Mutating a nanobody against an RCK N-terminal domain-containing protein

The target is an RCK N-terminal domain-containing protein from Chloroflexota: MRIWLIGADQAGTAALQQLRKNPDIEVVVSDAIEKPRAVEKRVIARVDYVESVTPANINQLARRVRPDIILIDRGALQRAFSRLSEGFAFAESIQNEIAAASDIPCITL

The starting nanobody, numbered sequentially rather than by an antibody scheme: QVQLVESGGGLVQAGGSLRLSCAASGSISSLNIMGWYRQAPGKQRELVAAIHGVGNTAYADSVKGRFTLSRDNAKNTVYLQMNSLKPEDTAVYYCNVIASRQYWGQGTQVTVSS

Predicted complex (target, then binder):
């Protein structure tokens, strides 16, 4: 079973730590930045892809990753907009569009 | 790959207005999340406005109510209308795709005199 984890901030890092306990699960990790929380906390040495996932590119990227399911760490996108007034609501709108555009089932963490 | 070019900067007195343009070399409908950034001398580049979809926008508190971000897909252009300009708005302004590894362009200089 292959899981694509989009974003390795607080919730994504916690999910990764749980998922790695099952040897039948392969986790592919992406984040828009090179050193997200999961890398800073040394849970993983590096992300598999440094990539900004959007509604426009999620299905193209999924054809490369070939996941059975997608997990989305909302905190990773919120990080990008934390400097803006109402940035969390803006990020949530984008996450909803990403999940809606995906051909692969998405779970938001 | 879509290239973005900033224009419309200049010298303006405090209280004045400018309209910045971000022209794309291809269709901006494929660029789903875009932002305007600014960098003043000796400071880090900061995101001041972002647009997603047709009309979802968000702004930094320092510019909210004064700056308006809009998108014209037919012209492949994103606009930043800047009103009630202050000397503190003096910076080089850049547009880019949010959370991208894309190269930064030269930007457009905005200078607000007191």
């Amino acid at each position: 079973m292959r899981i694509w984890l989009i974003g390795a901030d607080q919730a994504g890092t916690a999910a990764l730590q749980q998922l790695r306990k099952n040897p039948d699960i392969e986790v592919v990790v992406s984040d828009a930045i090179e050193k997200p929380r999961a890398v800073e906390k040394r849970v993983i040495a590096r992300v598999d892809y440094v990539e900004s996932v959007t509604p426009a590119n999620i299905n193209q990227l999924a054809r490369r990753v070939r996941p059975d399911i997608i997990l989305i760490d909302r905190g990773a996108l919120q990080r990008a907009f934390s400097r803006l007034s109402e940035g969390f609501a803006f990020a949530e709108s984008i996450q909803n569009e990403i999940a809606a555009a995906s051909d692969i089932p998405c779970i938001t963490l | 790959q879509v290239q973005l070019v900033e224009s419309g900067g200049g010298l303006v007195q405090a209280g004045g207005s400018l309209r910045l343009s971000c022209a794309a070399s291809g269709s901006i409908s494929s660029l789903n999340i875009m932002g305007w950034y600014r960098q003043a001398p000796g400071k880090q580049r900061e995101l001041v406005a972002a647009i997603h979809g047709v009309g979802n926008t968000a702004y930094a508190d320092s510019v909210k109510g004064r700056f308006t971000l809009s998108r014209d897909n037919a012209k492949n252009t994103v606009y930043l209308q800047m009103n009630s300009l202050k000397p503190e708005d003096t910076a080089v302004y850049y547009c880019n795709v949010i959370a991208s590894r894309q190269y930064w362009g030269q930007g457009t200089q905005v200078t607000v005199s007191s």

All structures and outcomes here are computed predictions, with no experiment behind them.

1. With Ala50 to Leu, Ala58 to Ser and Ile98 to Leu in the binder, the predicted interaction suffers badly. Originally, both CDR2 alanines rest on target Phe90, Ala58 also meets target Leu84, and Ile98 in CDR3 covers target Phe81. The mutant has no reliable pose, perhaps because this hydrophobic patch is sensitive to shape and polarity.

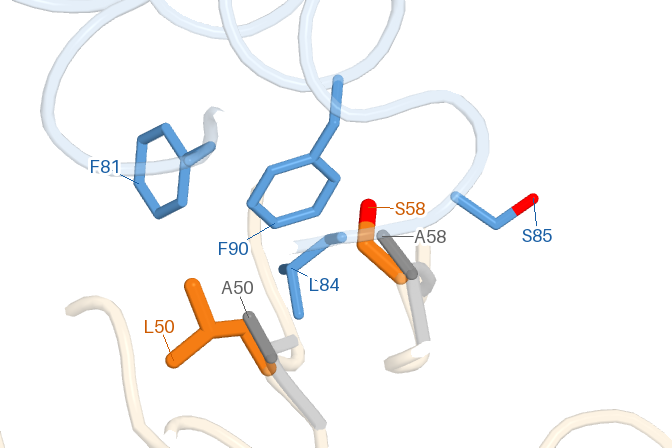
Ala58 to Ser and Ala50 to Leu overlaid on the earlier pose, with old side chains gray, new ones orange, and target Phe81, Leu84 and Phe90 blue. Only one of the repeated predictions is pictured each time, with dashes for its possible hydrogen bonds; the text goes by what most predictions agree on, which may be fewer bonds.

2. The mutant with Ser30 to Met, His52 to Val and Arg101 to Trp is expected to bind more weakly than the running best, still the starting design. In CDR2, valine loses the histidine's packing against target Ser93 and its hydrogen bond to target Glu97. Little seems to compensate: Met30 finds no lasting contact, and Trp101 only grazes the target.

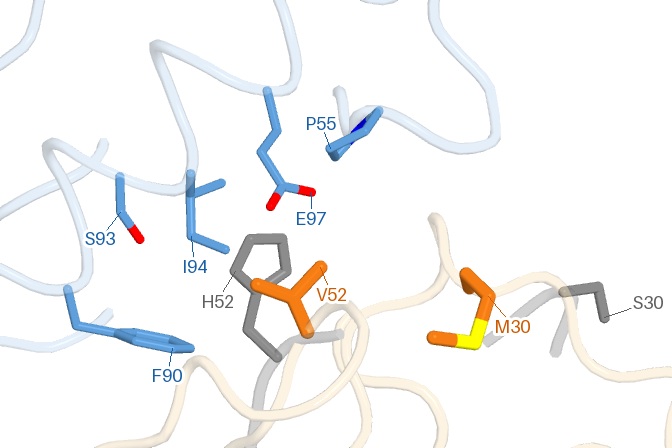
His52 to Val and Ser30 to Met, with target Phe90, Ser93, Ile94 and Glu97.

3. In this binder, Ser30 to Gly, Tyr59 to Arg and Ser100 to Gly reduce predicted binding. Arg59 in CDR2 keeps the backbone hydrogen bond with target Ser85, but framework Lys64 loses its bond to that serine. The glycines may also loosen CDR1 and CDR3.

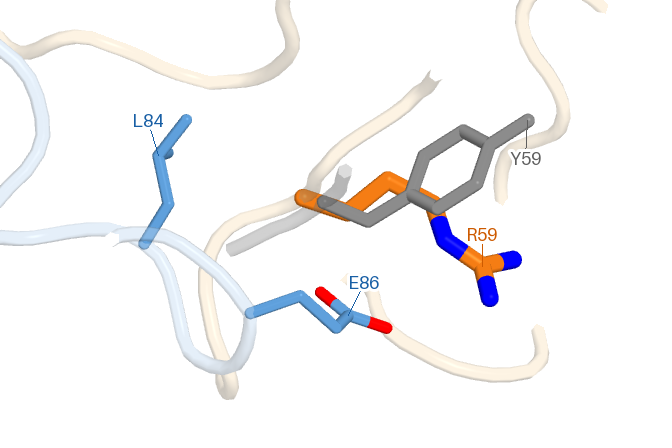
Tyr59 to Arg, with target Leu84 and Glu86.

4. After Thr57 to Phe, Ala58 to Tyr and Tyr59 to Leu, the modelled interaction deteriorates sharply. This CDR2 stretch previously lay against target Leu84, Ser85 and Phe90, and now the binder cannot be placed with confidence. Tyrosine may be too large for the alanine's space, though its effect is not isolated.

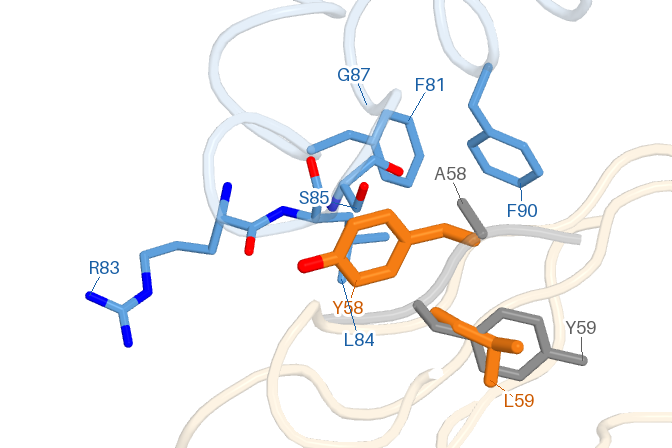
Ala58 to Tyr and Tyr59 to Leu overlaid on the earlier pose, with target Leu84, Ser85 and Phe90.

5. Combining His52 to Thr, Ala58 to Leu and Ile98 to Tyr is expected to give weaker binding than the running best. Thr52 still bonds to target Glu97, Leu58 adds target Phe81 and Glu86, and Tyr98 leaves Phe81 for target Ser52 and Thr54. However, the pose shifts, and binder Tyr59 and Lys64 lose their hydrogen bonds to target Ser85. The new contacts apparently do not repay that displacement.

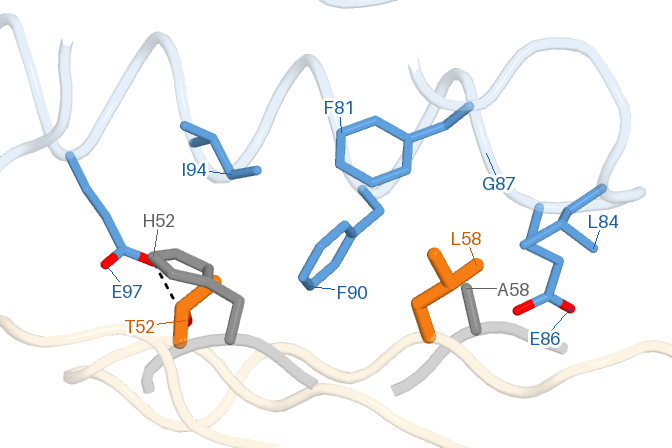
His52 to Thr and Ala58 to Leu, with target Phe81, Leu84, Phe90 and Glu97.

6. Together, Asn32 to Asp, Ala50 to Tyr and Asn56 to Trp boost predicted binding, and all three carry forward. Where alanine reached only target Phe90, Tyr50 also spans Phe81 and Leu84, plausibly burying more hydrophobic surface. Trp56 trades a hydrogen bond to target Ser93 for packing on Ser93 and Phe90, while Asp32 stays peripheral. Binder Ser100 gains a backbone hydrogen bond with target Ser52, although binder His52 loses its bond to target Glu97.

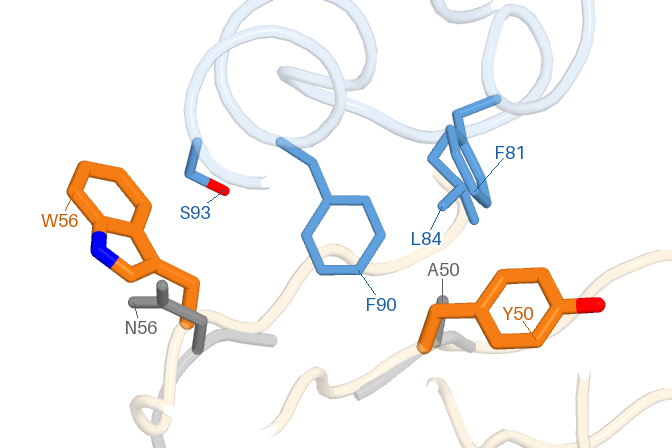
Ala50 to Tyr and Asn56 to Trp, with target Phe81, Leu84, Phe90 and Ser93.

7. With Ala58 to Asp, Ala99 to Ser and Ser100 to Glu, the computed interaction suffers greatly. No dependable pose emerges. A likely cause is the charge placed where Ala58 sat against target Leu84 and Phe90, since burying a carboxylate is costly, but the two CDR3 mutations near target Ser52 could contribute.

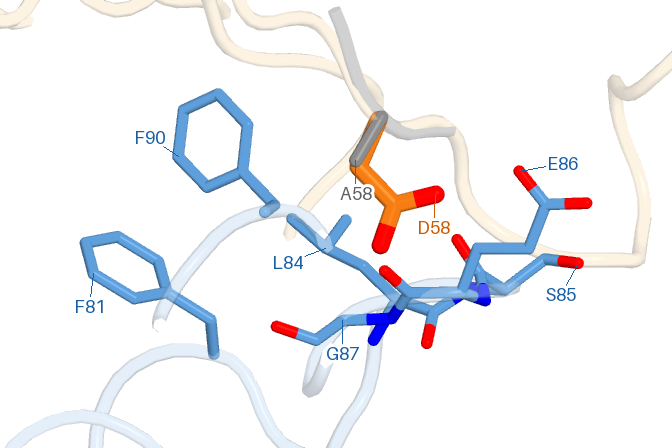
Ala58 to Asp overlaid on the earlier pose, with target Leu84, Glu86 and Phe90.

8. The mutant carrying Ser29 to Arg, Leu31 to Met and Tyr59 to Gln is predicted to bind far more weakly than the running best. Beforehand, Leu31 in CDR1 leans on target Pro55 and Ala56, Ser29 skims that alanine, and Tyr59 bonds to the backbone of target Ser85. The mutant's placement is too uncertain for contacts to explain the loss.

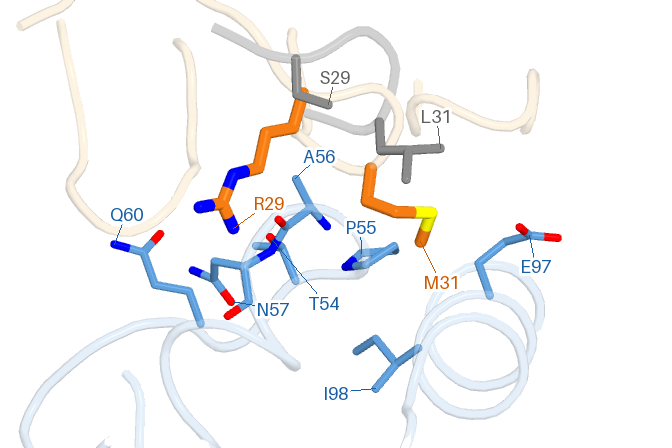
Leu31 to Met and Ser29 to Arg overlaid on the earlier pose, with target Pro55 and Ala56.

9. Here, Asp32 to Leu, Ile51 to Leu and Ile98 to Leu greatly reduce modelled binding. The first two positions had only glancing contacts, whereas Ile98 sat against target Phe81. Both mutants with Leu98 so far lack a reliable pose, suggesting that isoleucine's branching matters, though each carries other mutations.

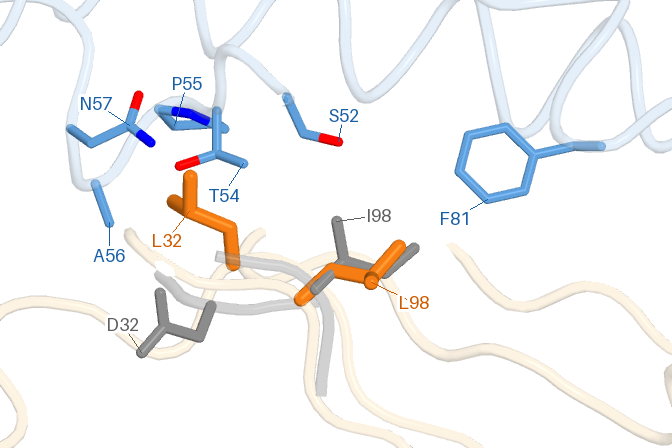
Ile98 to Leu and Asp32 to Leu overlaid on the earlier pose, with target Ala56 and Phe81.

10. After Tyr50 to Ala, His52 to Ser and Trp56 to Asn, the predicted interaction is essentially unaffected, and the running best stays. Packing at all three positions shrinks to target Phe90 alone, and binder Ser100 loses its backbone bond. The new serine hydrogen-bonds to target Glu97, which may compensate, but the contacts do not fully explain the tie.

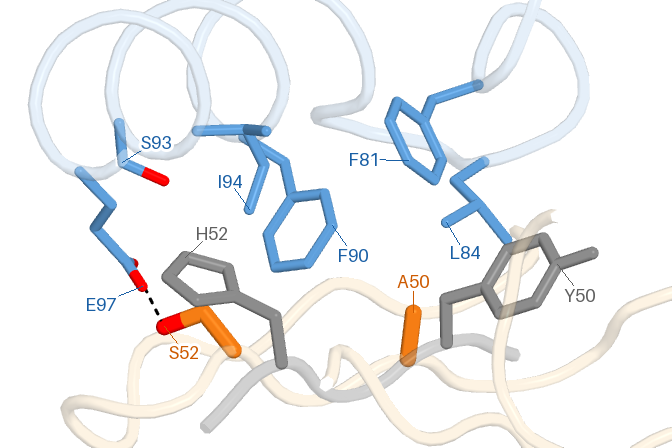
His52 to Ser and Tyr50 to Ala, with target Phe81, Leu84, Phe90 and Glu97.

11. The mutant with Asp32 to Asn, His52 to Tyr and Trp56 to Asn is expected to bind more strongly than the running best, and replaces it. Tyr52 keeps target Phe90 and Ile94 and extends to Pro55 and Glu97, while Asn56 takes over the histidine's hydrogen bond to target Ser93. Two mutations are reversions, so only Tyr50 and Tyr52 now differ from the start. Their rings appear to suit this largely hydrophobic surface as a pair.

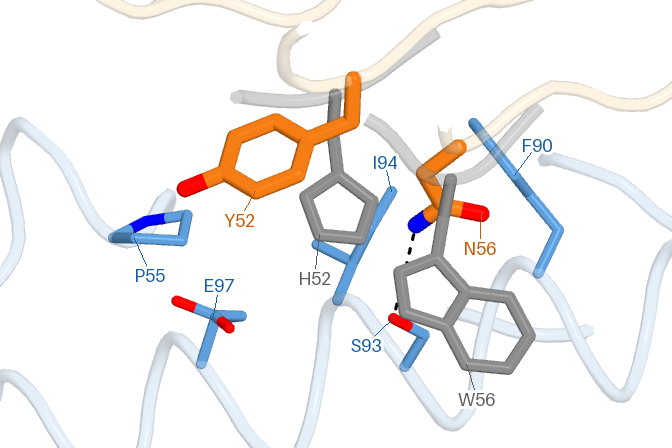
His52 to Tyr and Trp56 to Asn, with target Pro55, Phe90, Ser93, Ile94 and Glu97.

12. On that background, Leu31 to Lys, Ser100 to Asp and Arg101 to Lys improve predicted binding, and all are kept. Lys31 settles against target Ala56, which leucine only brushed. In CDR3, Asp100 preserves the backbone bond with target Ser52, and Lys101 now grazes that residue. These contact changes are small, so the altered charges may also play a part.

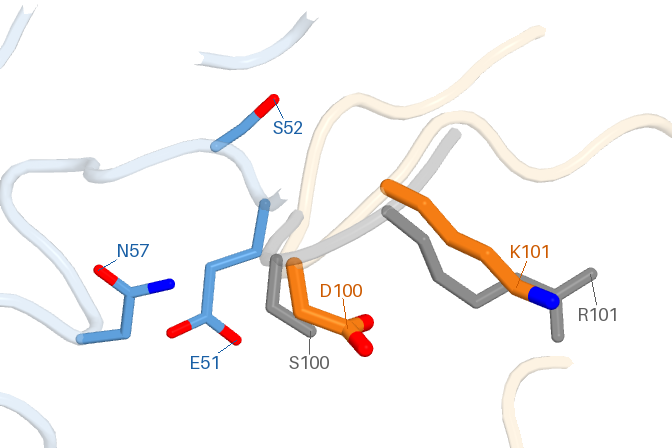
Ser100 to Asp and Arg101 to Lys, with target Glu51, Ser52 and Asn57.

13. With Asn32 to Asp, Tyr59 to Trp and Ala99 to Asn, the modelled interaction suffers heavily. All three positions keep their contacts, including the backbone bond to target Ser85. Elsewhere, binder Ile33 loses its packing on target Phe81, which hints at an indirect disturbance but hardly explains so large a drop.

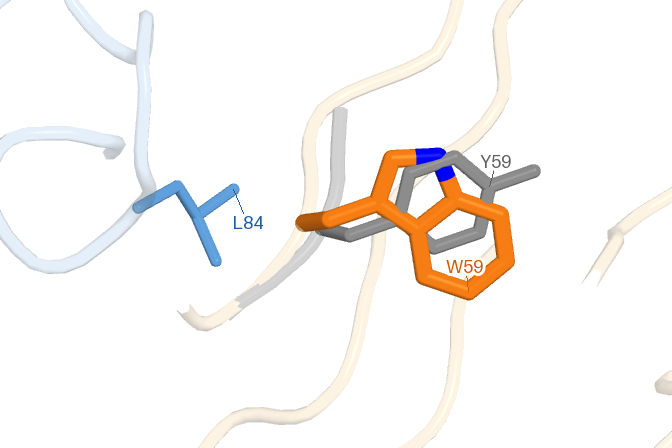
Tyr59 to Trp, with target Leu84.

14. Combining Lys31 to Arg, Ile51 to Leu and Asp100 to Asn is predicted to give much weaker binding than the running best. Arg31 adds target Pro55, Leu51 still skims target Phe90, and Asn100 retains the backbone bond. Nothing in these contacts accounts for the result, although losing the negative charge at position 100 is one possibility.

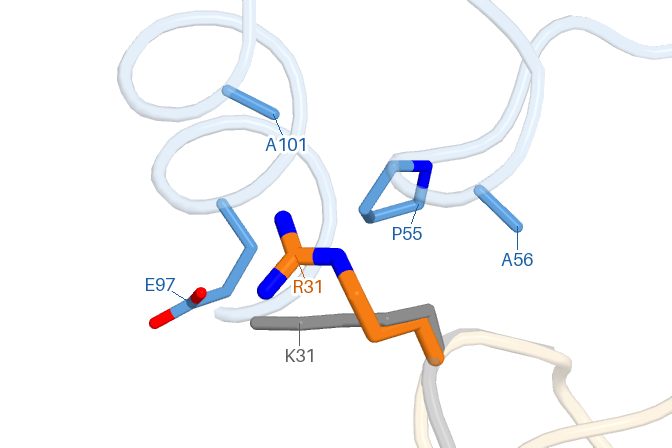
Lys31 to Arg, with target Pro55, Ala56 and Glu97.

15. In this binder, Tyr50 to Val, Asn56 to Arg and Ile98 to Pro sharply reduce computed binding. Val50 and Pro98 keep the same hydrophobic partners, and Arg56 even adds a salt bridge to target Glu97, but Asp100 loses its backbone bond with target Ser52. Proline may distort CDR3, and valine probably covers less surface than tyrosine.

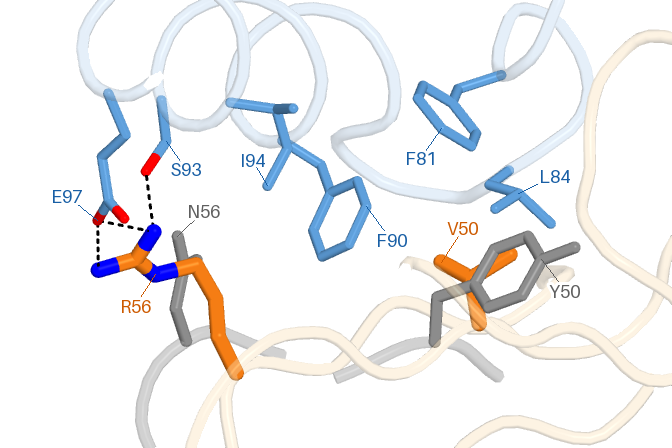
Tyr50 to Val and Asn56 to Arg, with target Phe81, Leu84, Phe90, Ser93 and Glu97.

16. After Tyr52 to Trp, Ile98 to Asp and Asp100 to Gln, the predicted interaction is far poorer. There is no trustworthy pose to inspect. Aspartate is an unlikely substitute for isoleucine against target Phe81, and tryptophan may not fit the tyrosine's site by target Pro55 and Ile94.

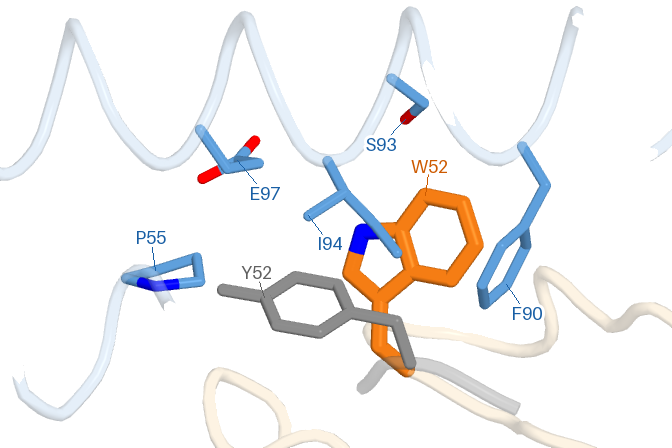
Tyr52 to Trp, with target Pro55, Phe90, Ile94 and Glu97.

17. The mutant with Lys31 to Gln, Tyr52 to Trp and Asn56 to Met is expected to bind much more weakly than the running best. The pose is again unresolved, this time with Ile98 intact, which adds to the suspicion that Trp52 is too bulky. Methionine also lacks the asparagine's amide for bonding to target Ser93, and Gln31 may not reproduce the lysine's contact with target Ala56.

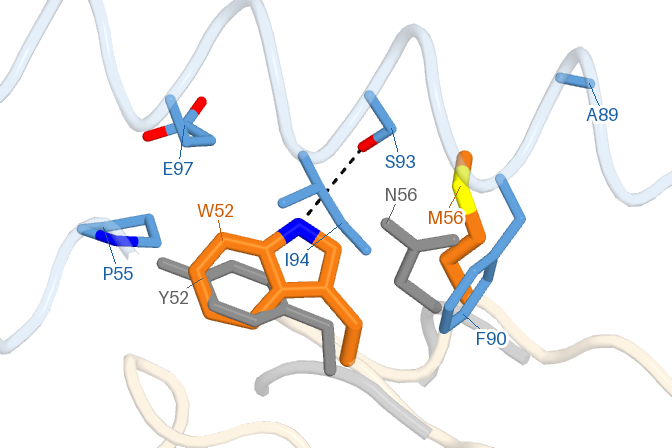
Tyr52 to Trp and Asn56 to Met, with target Pro55, Phe90, Ser93 and Ile94.

The best design overall is mutant 12: QVQLVESGGGLVQAGGSLRLSCAASGSISSKNIMGWYRQAPGKQRELVAYIYGVGNTAYADSVKGRFTLSRDNAKNTVYLQMNSLKPEDTAVYYCNVIADKQYWGQGTQVTVSS

It differs from the start by Leu31 to Lys, Ala50 to Tyr, His52 to Tyr, Ser100 to Asp and Arg101 to Lys. Its predicted binding is far better, and its interface is modelled with confidence.

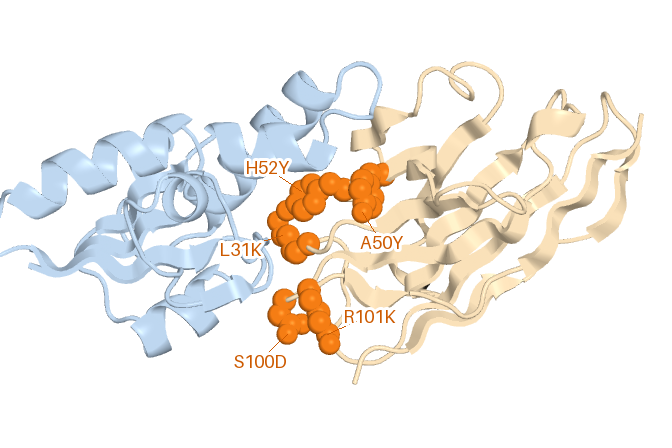
The whole final complex, with the target pale blue, the binder pale orange and side chains that differ from the start as orange spheres.

The predictions favor a binder that covers target Phe81, Leu84, Phe90 and Ile94 with closely fitting aromatic and aliphatic side chains. Binder Tyr50 and Tyr52 supply the rings, supported by Ile33, Leu47, a small Ala58 and a branched Ile98. Around this core, the models favor polar groups and an undisturbed backbone: binder Asn56 bonds to target Ser93, binder Asp61 and the Tyr59 backbone to target Ser85, and the binder's Asp100 backbone to target Ser52. At the rim, binder Lys31, Asp100 and Lys101 are favored as a set.

The predictions argue against larger or polar residues at binder position 58, tryptophan at 52, and replacing Ile98 or Tyr59, though all of these were tried only alongside other mutations. They also give little reward for extra contacts, even a salt bridge, in mutants that shift the pose or lose a backbone hydrogen bond.